Target, Calfumirin-1 from Dictyostelium: MASTQNIVEEVQKMLDTYDTNKDGEITKAEAVEYFKGKKAFNPERSAIYLFQVYDKDNDGKITIKELAGDIDFDKALKEYKEKQAKSKQQEAEVEEDIEAFILRHNKDDNTDITKDELIQGFKETGAKDPEKSANFILTEMDTNKDGTITVKELRVYYQKVQKLLNPDQ

Starting binder, a 70-residue minibinder: MSEETIEALRFIRDLFRIILKRQGLKEAQEFLKKIMKNVTDPRAAFIIYGFRAKGEYLEKKREEAEEDNQ

A model of the two together, with the target as the first chain:
């Protein structure tokens, strides 16, 4: 069964594609302009076909109800937009976490984190056994086995941490 | 890690951010040091280390914004 999010995504995609004046309805004129913009061979015929498929009441408009059916589209769209904005904020926080970690080690353009730098960070944070902790983390994170933690490895790590500490609601 | 540990880490993060805003970076870092004394799981320790790094970053960005706003 398709989820409400999938339906909202598809309906929003059609509106973004065809509803050029953003009034929540697709008119034949809007569809013709869309197909002209895509350099379709016959924009008017393409629009006629679209309307034959979707304009169930033949009023010259394709509405959200005709595309989405009986779901509460306004509520679902609001929830989708809130989730999308949260996801983008989470991505930005991951990049901040990476930058914060690298800046802490006072590096120029070299972003790889060495074992000694990990040990020092654990010491400064108050770890009981900084070297043991650093060795464990390197074993878990150093996927290319070069003895350092790269930005790529940090990103994967912080993406996991972000999801762990900020569960979906 | 256990769900209890994850909940504790979320609480520690939120409290650290409150202390950072209200009392400053030094007090927030001392809070993390007190917490860290009792942490045995290296994965939890590394997450807390990340909280410290983020606090330093946020404080640096606050100071830069203050200077630019002169």
């Amino acid at each position: 069964m398709a989820s409400t999010q999938n339906i909202v995504e598809e309906v929003q995609k059609m509106l973004d594609t065809y509803d050029t004046n953003k009034d929540g309805e697709i008119t034949k004129a809007e569809a013709v302009e869309y197909f002209k913009g895509k350099k379709a061979f016959n924009p008017e015929r393409s629009a006629i076909y679209l309307f034959q498929v979707y304009d169930k009441d033949n009023d010259g408009k394709i509405t959200i109800k005709e595309l989405a059916g009986d779901i509460d589209f306004d509520k679902a769209l609001k929830e989708y937009k809130e989730k999308q904005a949260k996801s983008k904020q989470q991505e930005a926080e991951v990049e901040e976490d990476i930058e914060a970690f690298i800046l802490r080690h006072n590096k120029d353009d070299n972003t790889d984190i060495t074992k000694d730098e990990l040990i020092q960070g654990f010491k400064e944070t108050g770890a009981k056994d900084p070297e043991k902790s650093a060795n464990f983390i390197l074993t878990e994170m150093d996927t290319n086995k070069d003895g350092t933690i790269t930005v790529k490895e940090l990103r994967v790590y912080y993406q996991k941490v972000q999801k762990l500490l900020n569960p979906d609601q | 890690m256990s769900e209890e540990t994850i909940e504790a880490l979320r609480f520690i993060r939120d409290l650290f951010r409150i202390i950072l805003k209200r009392q400053g970076l030094k007090e927030a870092q001392e809070f993390l040091k007190k917490i860290m004394k009792n942490v045995t799981d290296p994965r939890a320790a590394f997450i807390i280390y990340g909280f410290r790094a983020k606090g330093e970053y946020l404080e640096k960005k606050r100071e830069e914004a203050e200077e630019d706003n002169q």

The site is mostly helical. It includes a hydrophobic patch (Phe101, Phe122, Ile137, Tyr157), a charged stretch (Glu96, Asp97, Glu99, Arg104) and a loop at Gly126. The binder's third helix makes most of the contacts. All structures and binding outcomes here are computed, and none has been tested experimentally. Each trial mutates the best design so far, the incumbent, and is judged against it.

With K37G, would the binder hold the target more firmly?

Prediction: No, about as firmly as before. In the binder's second helix, Lys37 only grazes the target's Gly126 and Lys128, and glycine does the same. The starting design stays.

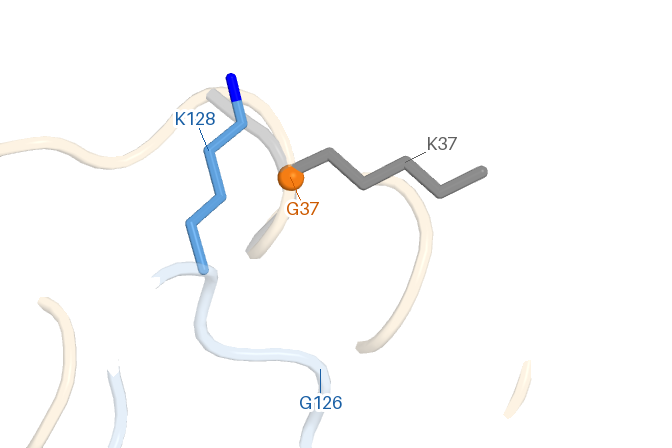
K37G beside Gly126 and Lys128, with the old side chain gray, the new one orange and target residues blue. Only one of the repeated predictions is pictured each time, with dashes for its possible hydrogen bonds; the text follows the consensus of the predictions, so the two can differ.

Does the K54F variant show enhanced affinity over the incumbent?

Prediction: No, diminished. The binder's third-helix Lys54 forms salt bridges with the target's Glu96 and Asp97. Phenylalanine cannot pair with these acids, which may be why the model finds no reliable placement for the variant.

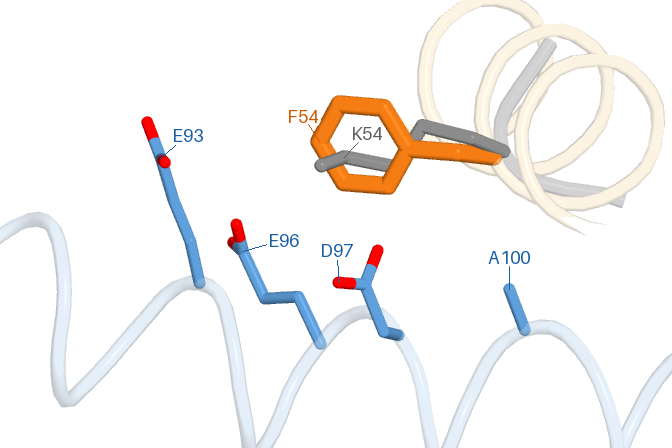
K54F near the target's Glu93, Glu96, Asp97 and Ala100.

Suppose we introduce L9I+K33R+I48K. What happens to binding?

Prediction: It drops sharply. The original residues, one per helix, merely brush the target: Leu9 at Leu165, Lys33 at Glu124 through Gly126, and Ile48 at Thr125. The variant cannot be placed with confidence, and such faint contacts do not explain why.

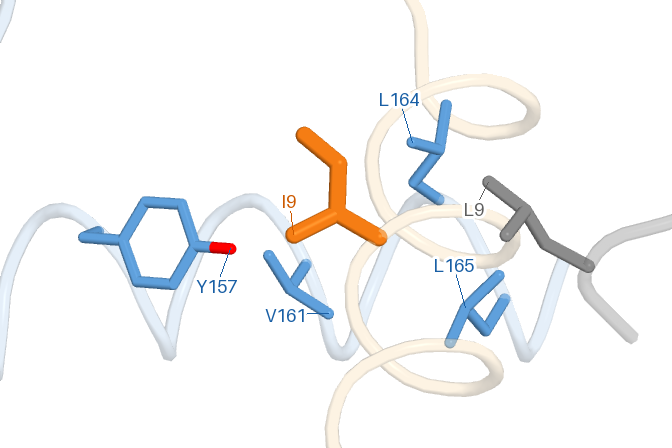
L9I, overlaid on the earlier design's pose, near the target's Val161, Leu164 and Leu165.

Is complex formation favoured or disfavoured by N38K+F46M+Y49L?

Prediction: Favoured, and this becomes the incumbent. In the binder's third helix, Met46 keeps phenylalanine's contacts with Phe101, Phe122, Ile137 and Tyr157 but gives up Leu118 and Met141. Leu49 loses tyrosine's hydrogen bond to His105 and its reach to Arg104 and Leu118, yet packs against Phe101, His105, Gly121 and Phe122. Position 38 makes no lasting contact either way.

Smaller side chains may let the helix settle better, since the binder's Arg52 now pairs with Glu124 and its Ala53 meets Arg104. No single mutation can claim the credit.

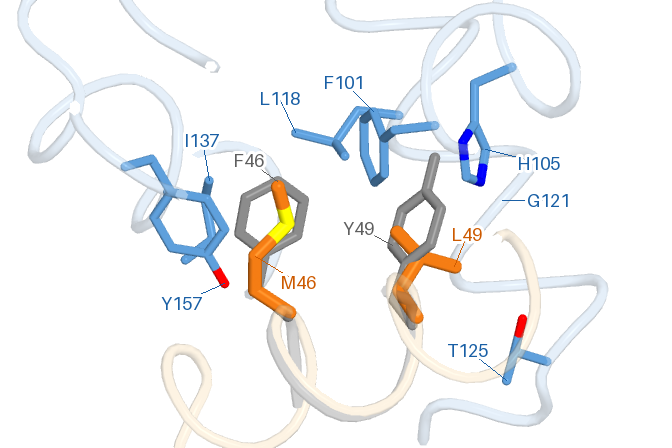
Y49L and F46M among the target's Phe101, His105, Ile137 and Tyr157.

How does K37R+I48L+K54L stack up against the incumbent?

Prediction: Far behind it. Arg37 stays peripheral, Leu48 loses a faint contact with the target's Thr125, and Leu54 gives up the salt bridges to Glu96 and Asp97. Those lost charge pairs are the likeliest cause, echoing K54F, though the other mutations may contribute.

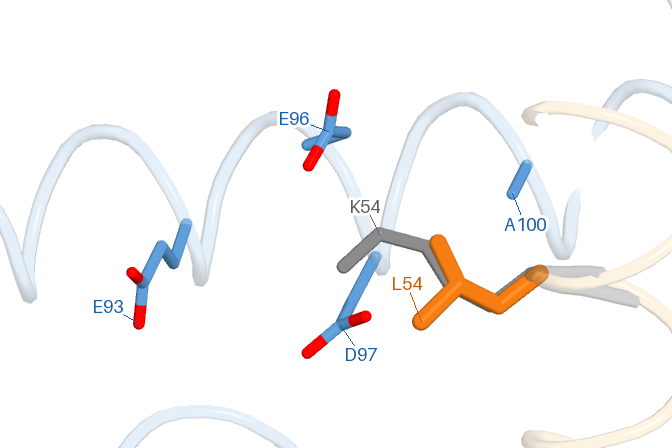
K54L facing the target's Glu93, Glu96, Asp97 and Ala100.

Would I48V give the binder a firmer hold?

Prediction: No, a looser one. Isoleucine and valine both just skim the target's Thr125, so the contacts leave this unexplained.

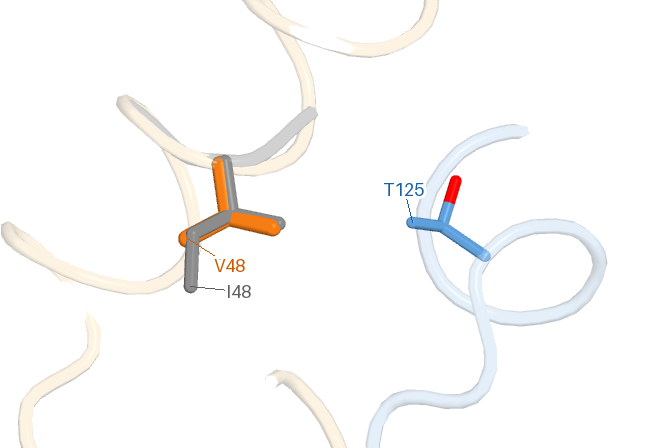
I48V beside the target's Thr125.

Does P42K+R43K+Y57F enhance affinity?

Prediction: No, it is greatly diminished. On the third helix, Lys42 still meets the target's Ser133 and Phe136, and Lys43 preserves the salt bridge to Glu140. Phe57 loses the hydrogen bond to Glu99, while the binder's Ala45 and Met46 both lose Phe122. The helix may have shifted, but the mutations cannot be separated here.

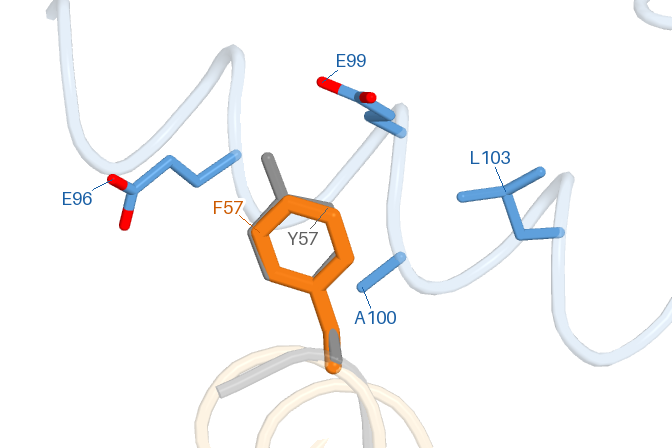
Y57F against the target's Glu96, Glu99, Ala100 and Leu103.

If we introduce L49H, what happens to binding?

Prediction: It decreases. Histidine keeps leucine's partners and adds hydrogen bonds to the target's His105 and Thr125, but the binder's Ala45 loses Phe122 and its Arg52 loses the salt bridge to Glu124. Burying a polar ring beside two phenylalanines probably costs more than the new bonds repay.

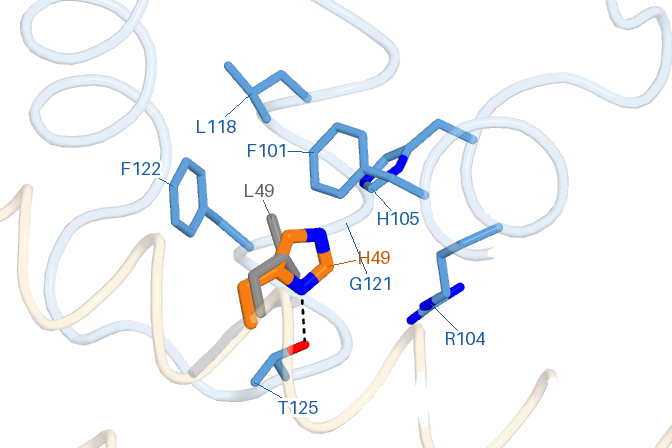
L49H among the target's Phe101, His105, Phe122 and Thr125.

Is complex formation favoured by R13A+M46K+E56N?

Prediction: Strongly disfavoured. The binder's first-helix Arg13 hydrogen-bonds to Asn166 and the Leu165 backbone, Met46 sits in the hydrophobic patch, and Glu56 pairs with Arg104. No trustworthy arrangement emerges without them. A lysine charge in that patch is a plausible culprit, as are the missing polar bonds.

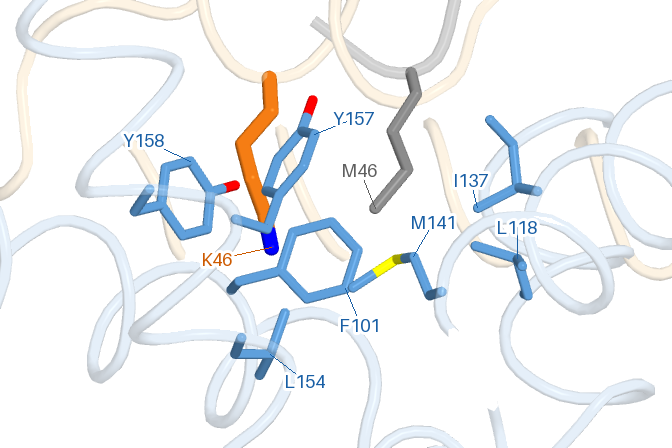
M46K, overlaid on the earlier design's pose, near the target's Phe101, Ile137 and Tyr157.

Where does R10A+R13K+R52N stand against the incumbent?

Prediction: Far behind. The binder's Arg10 hydrogen-bonds to the Leu164 backbone and rests on Leu165 and Pro167, Arg13 bonds alongside it, and Arg52 pairs with Glu124. The variant's position on the target is uncertain. Changing both first-helix arginines may loosen that anchor, although Asn52 could share the blame.

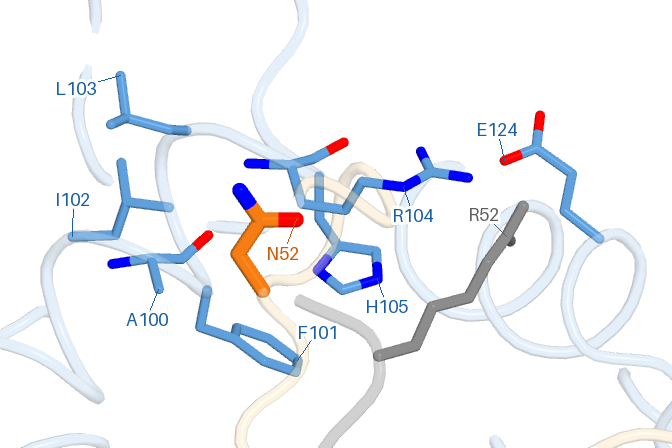
R52N, overlaid on the earlier design's pose, near the target's Arg104, His105 and Glu124.

Would K37G, made in the present incumbent, tighten the hold?

Prediction: Yes, and it is carried forward. Gly37 still only grazes the target's Gly126 and Lys128, but the binder's Lys33 now packs against Gly126. Removing the side chain may let the second helix approach the loop. The same mutation was neutral earlier, so its value seems to depend on the surrounding sequence.

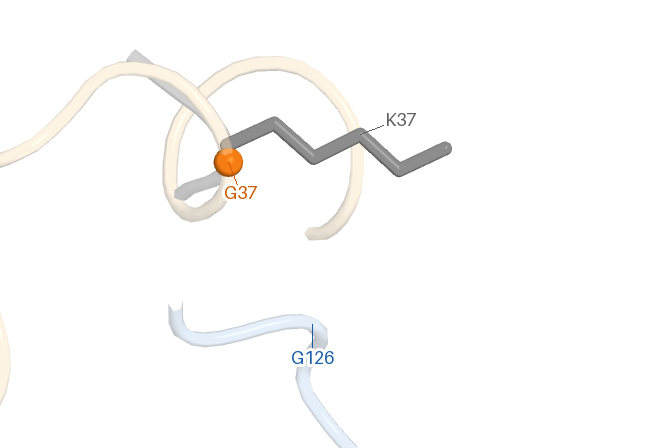
K37G beside the target's Gly126.

Does K33L+G37S+R43L show enhanced affinity?

Prediction: No, diminished. Leu33 makes only slight contact with the target's Gly126, Ser37 remains marginal, and Leu43 keeps Phe136 but forfeits the salt bridge to Glu140. The binder's Met36 also loses Phe122. Several modest losses may be adding up.

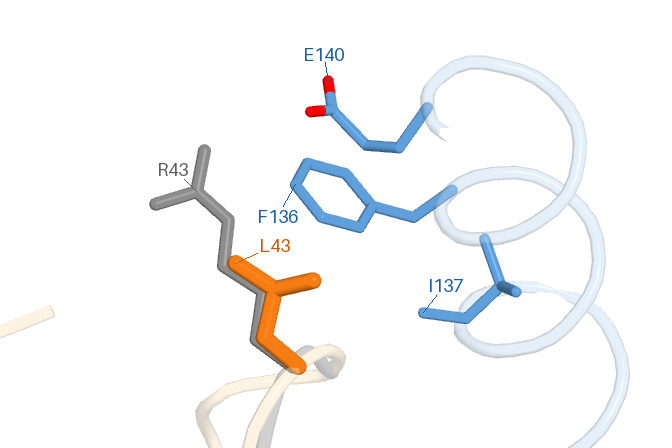
R43L near the target's Phe136, Ile137 and Glu140.

Suppose we make K33G+M46A+R52E. How does binding respond?

Prediction: It falls steeply. Glu52 gains a salt bridge with the target's Arg104 in place of arginine's with Glu124, and Gly33 loses its packing against Gly126. Ala46 retains only Ile137, abandoning Phe101, Phe122 and Tyr157. The underfilled hydrophobic patch is the leading suspect.

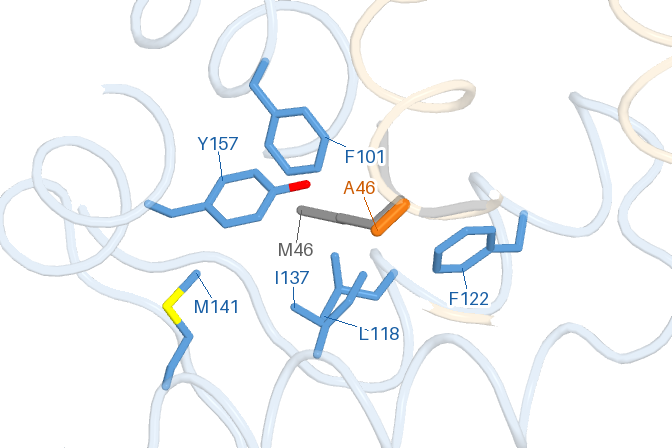
M46A amid the target's Phe101, Phe122, Ile137 and Tyr157.

Does L49M favour or disfavour complex formation?

Prediction: It disfavours it. Methionine touches the same target residues as leucine, but the binder's Met36 loses Phe122 and its Ala53 loses Phe101. Being hydrophobic is apparently not enough, and leucine's compact, branched shape may fit better.

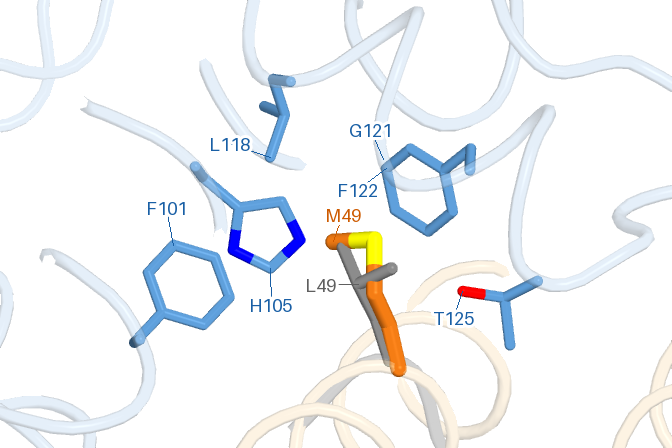
L49M among the target's Phe101, His105, Gly121 and Phe122.

How does Y57F alone compare with the incumbent?

Prediction: Behind it. The ring still lies against the target's Glu96, Glu99, Ala100 and Leu103, but the hydrogen bond to Glu99 is gone. With nothing else mutated, this points to the value of tyrosine's hydroxyl.

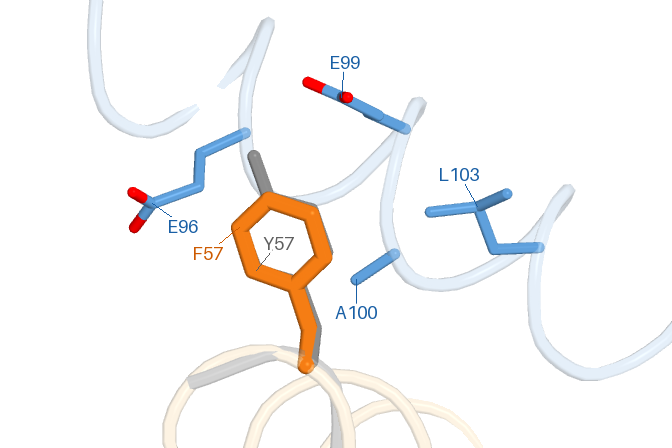
Y57F beside the target's Glu96, Glu99, Ala100 and Leu103.

Would R52M make the binder hold on more firmly?

Prediction: Yes, more firmly, making it the new incumbent. The binder's Arg52 pairs with Glu124 and hydrogen-bonds to Thr125, but sits close to the target's positive Arg104. Methionine surrenders both bonds and packs against Arg104 and Thr125. The binder's Leu49 gains Thr125, and Lys33 moves there from Gly126. Relieved repulsion and added packing probably outweigh the lost bonds.

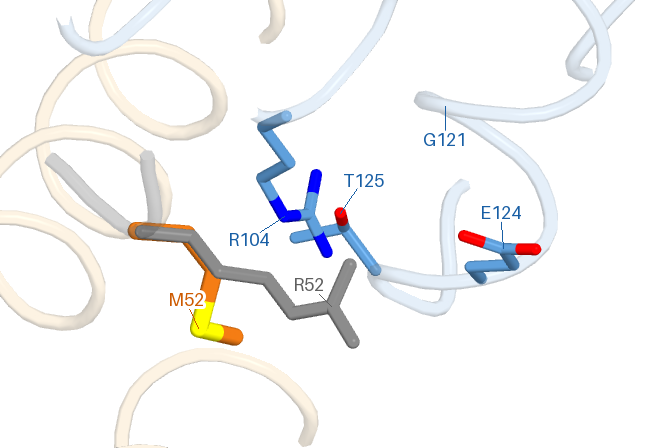
R52M near the target's Arg104, Glu124 and Thr125.

Does the L49Q variant have greater affinity than the incumbent?

Prediction: No, much lower. Glutamine hydrogen-bonds to the target's Arg104, His105 and Phe122 backbone, but loses leucine's packing on Phe101 and Thr125. Although the binder's Arg43 and Met46 gain contacts, its Lys33 and Met36 lose some, and a backbone hydrogen bond between its Gly37 and the target's Gly126 disappears. As with histidine, polar bonds seem a poor substitute for nonpolar fit.

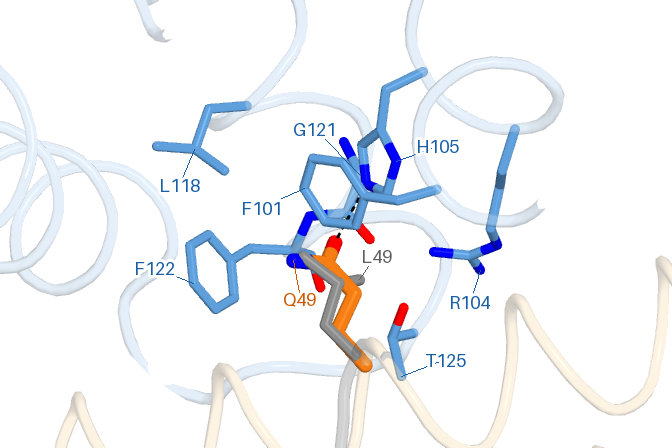
L49Q among the target's Phe101, Arg104, His105 and Phe122.

If we introduce L32Y, what becomes of binding?

Prediction: It decreases. At this second-helix position, leucine and tyrosine both scarcely reach the target's Thr125, yet Gly37 loses its backbone bond to Gly126. The bulkier ring may disturb how the helix meets the loop.

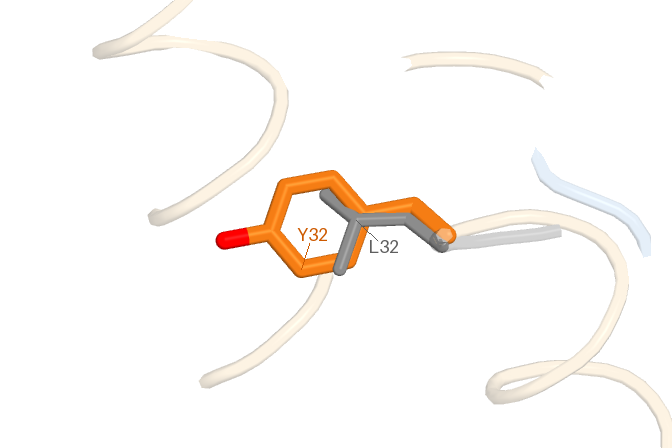
L32Y, with no target residue close enough to be drawn.

The best design overall carries K37G+N38K+F46M+Y49L+R52M. It has a confidently modelled interface and is predicted to bind far better than the start.

Final binder: MSEETIEALRFIRDLFRIILKRQGLKEAQEFLKKIMGKVTDPRAAMIILGFMAKGEYLEKKREEAEEDNQ

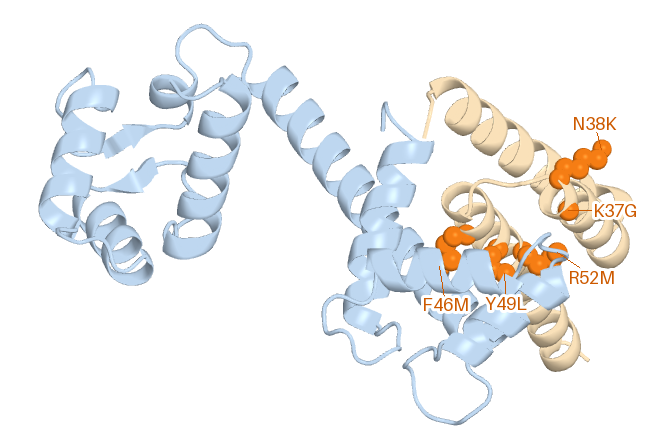
The final complex, with the target pale blue, the binder pale orange and side chains that differ from the start as orange spheres.

So what does this target want from a binder? The predictions favor a nonpolar centre on the third helix. Met46 covers the target's Phe101, Phe122, Ile137 and Tyr157, Leu49 fits beside Phe101 and His105, and Met52 lies against Arg104 without repelling it. Around that centre they favor polar partners: Lys54 for Glu96 and Asp97, and Tyr57 for Glu99. Glycine suits binder position 37, by the target's loop, at least with this centre in place. Arg10 and Arg13 near the target's Leu164 through Asn166, and Glu56 opposite Arg104, look worth keeping, though they were changed only in combinations.

The predictions argue against polar residues or methionine at 49, a hydrophobic residue at 54, removing the hydroxyl at 57 and, less directly, a tiny or charged residue at 46. Even Leu32 and Ile48, at the fringe of the interface, are best left alone on this evidence.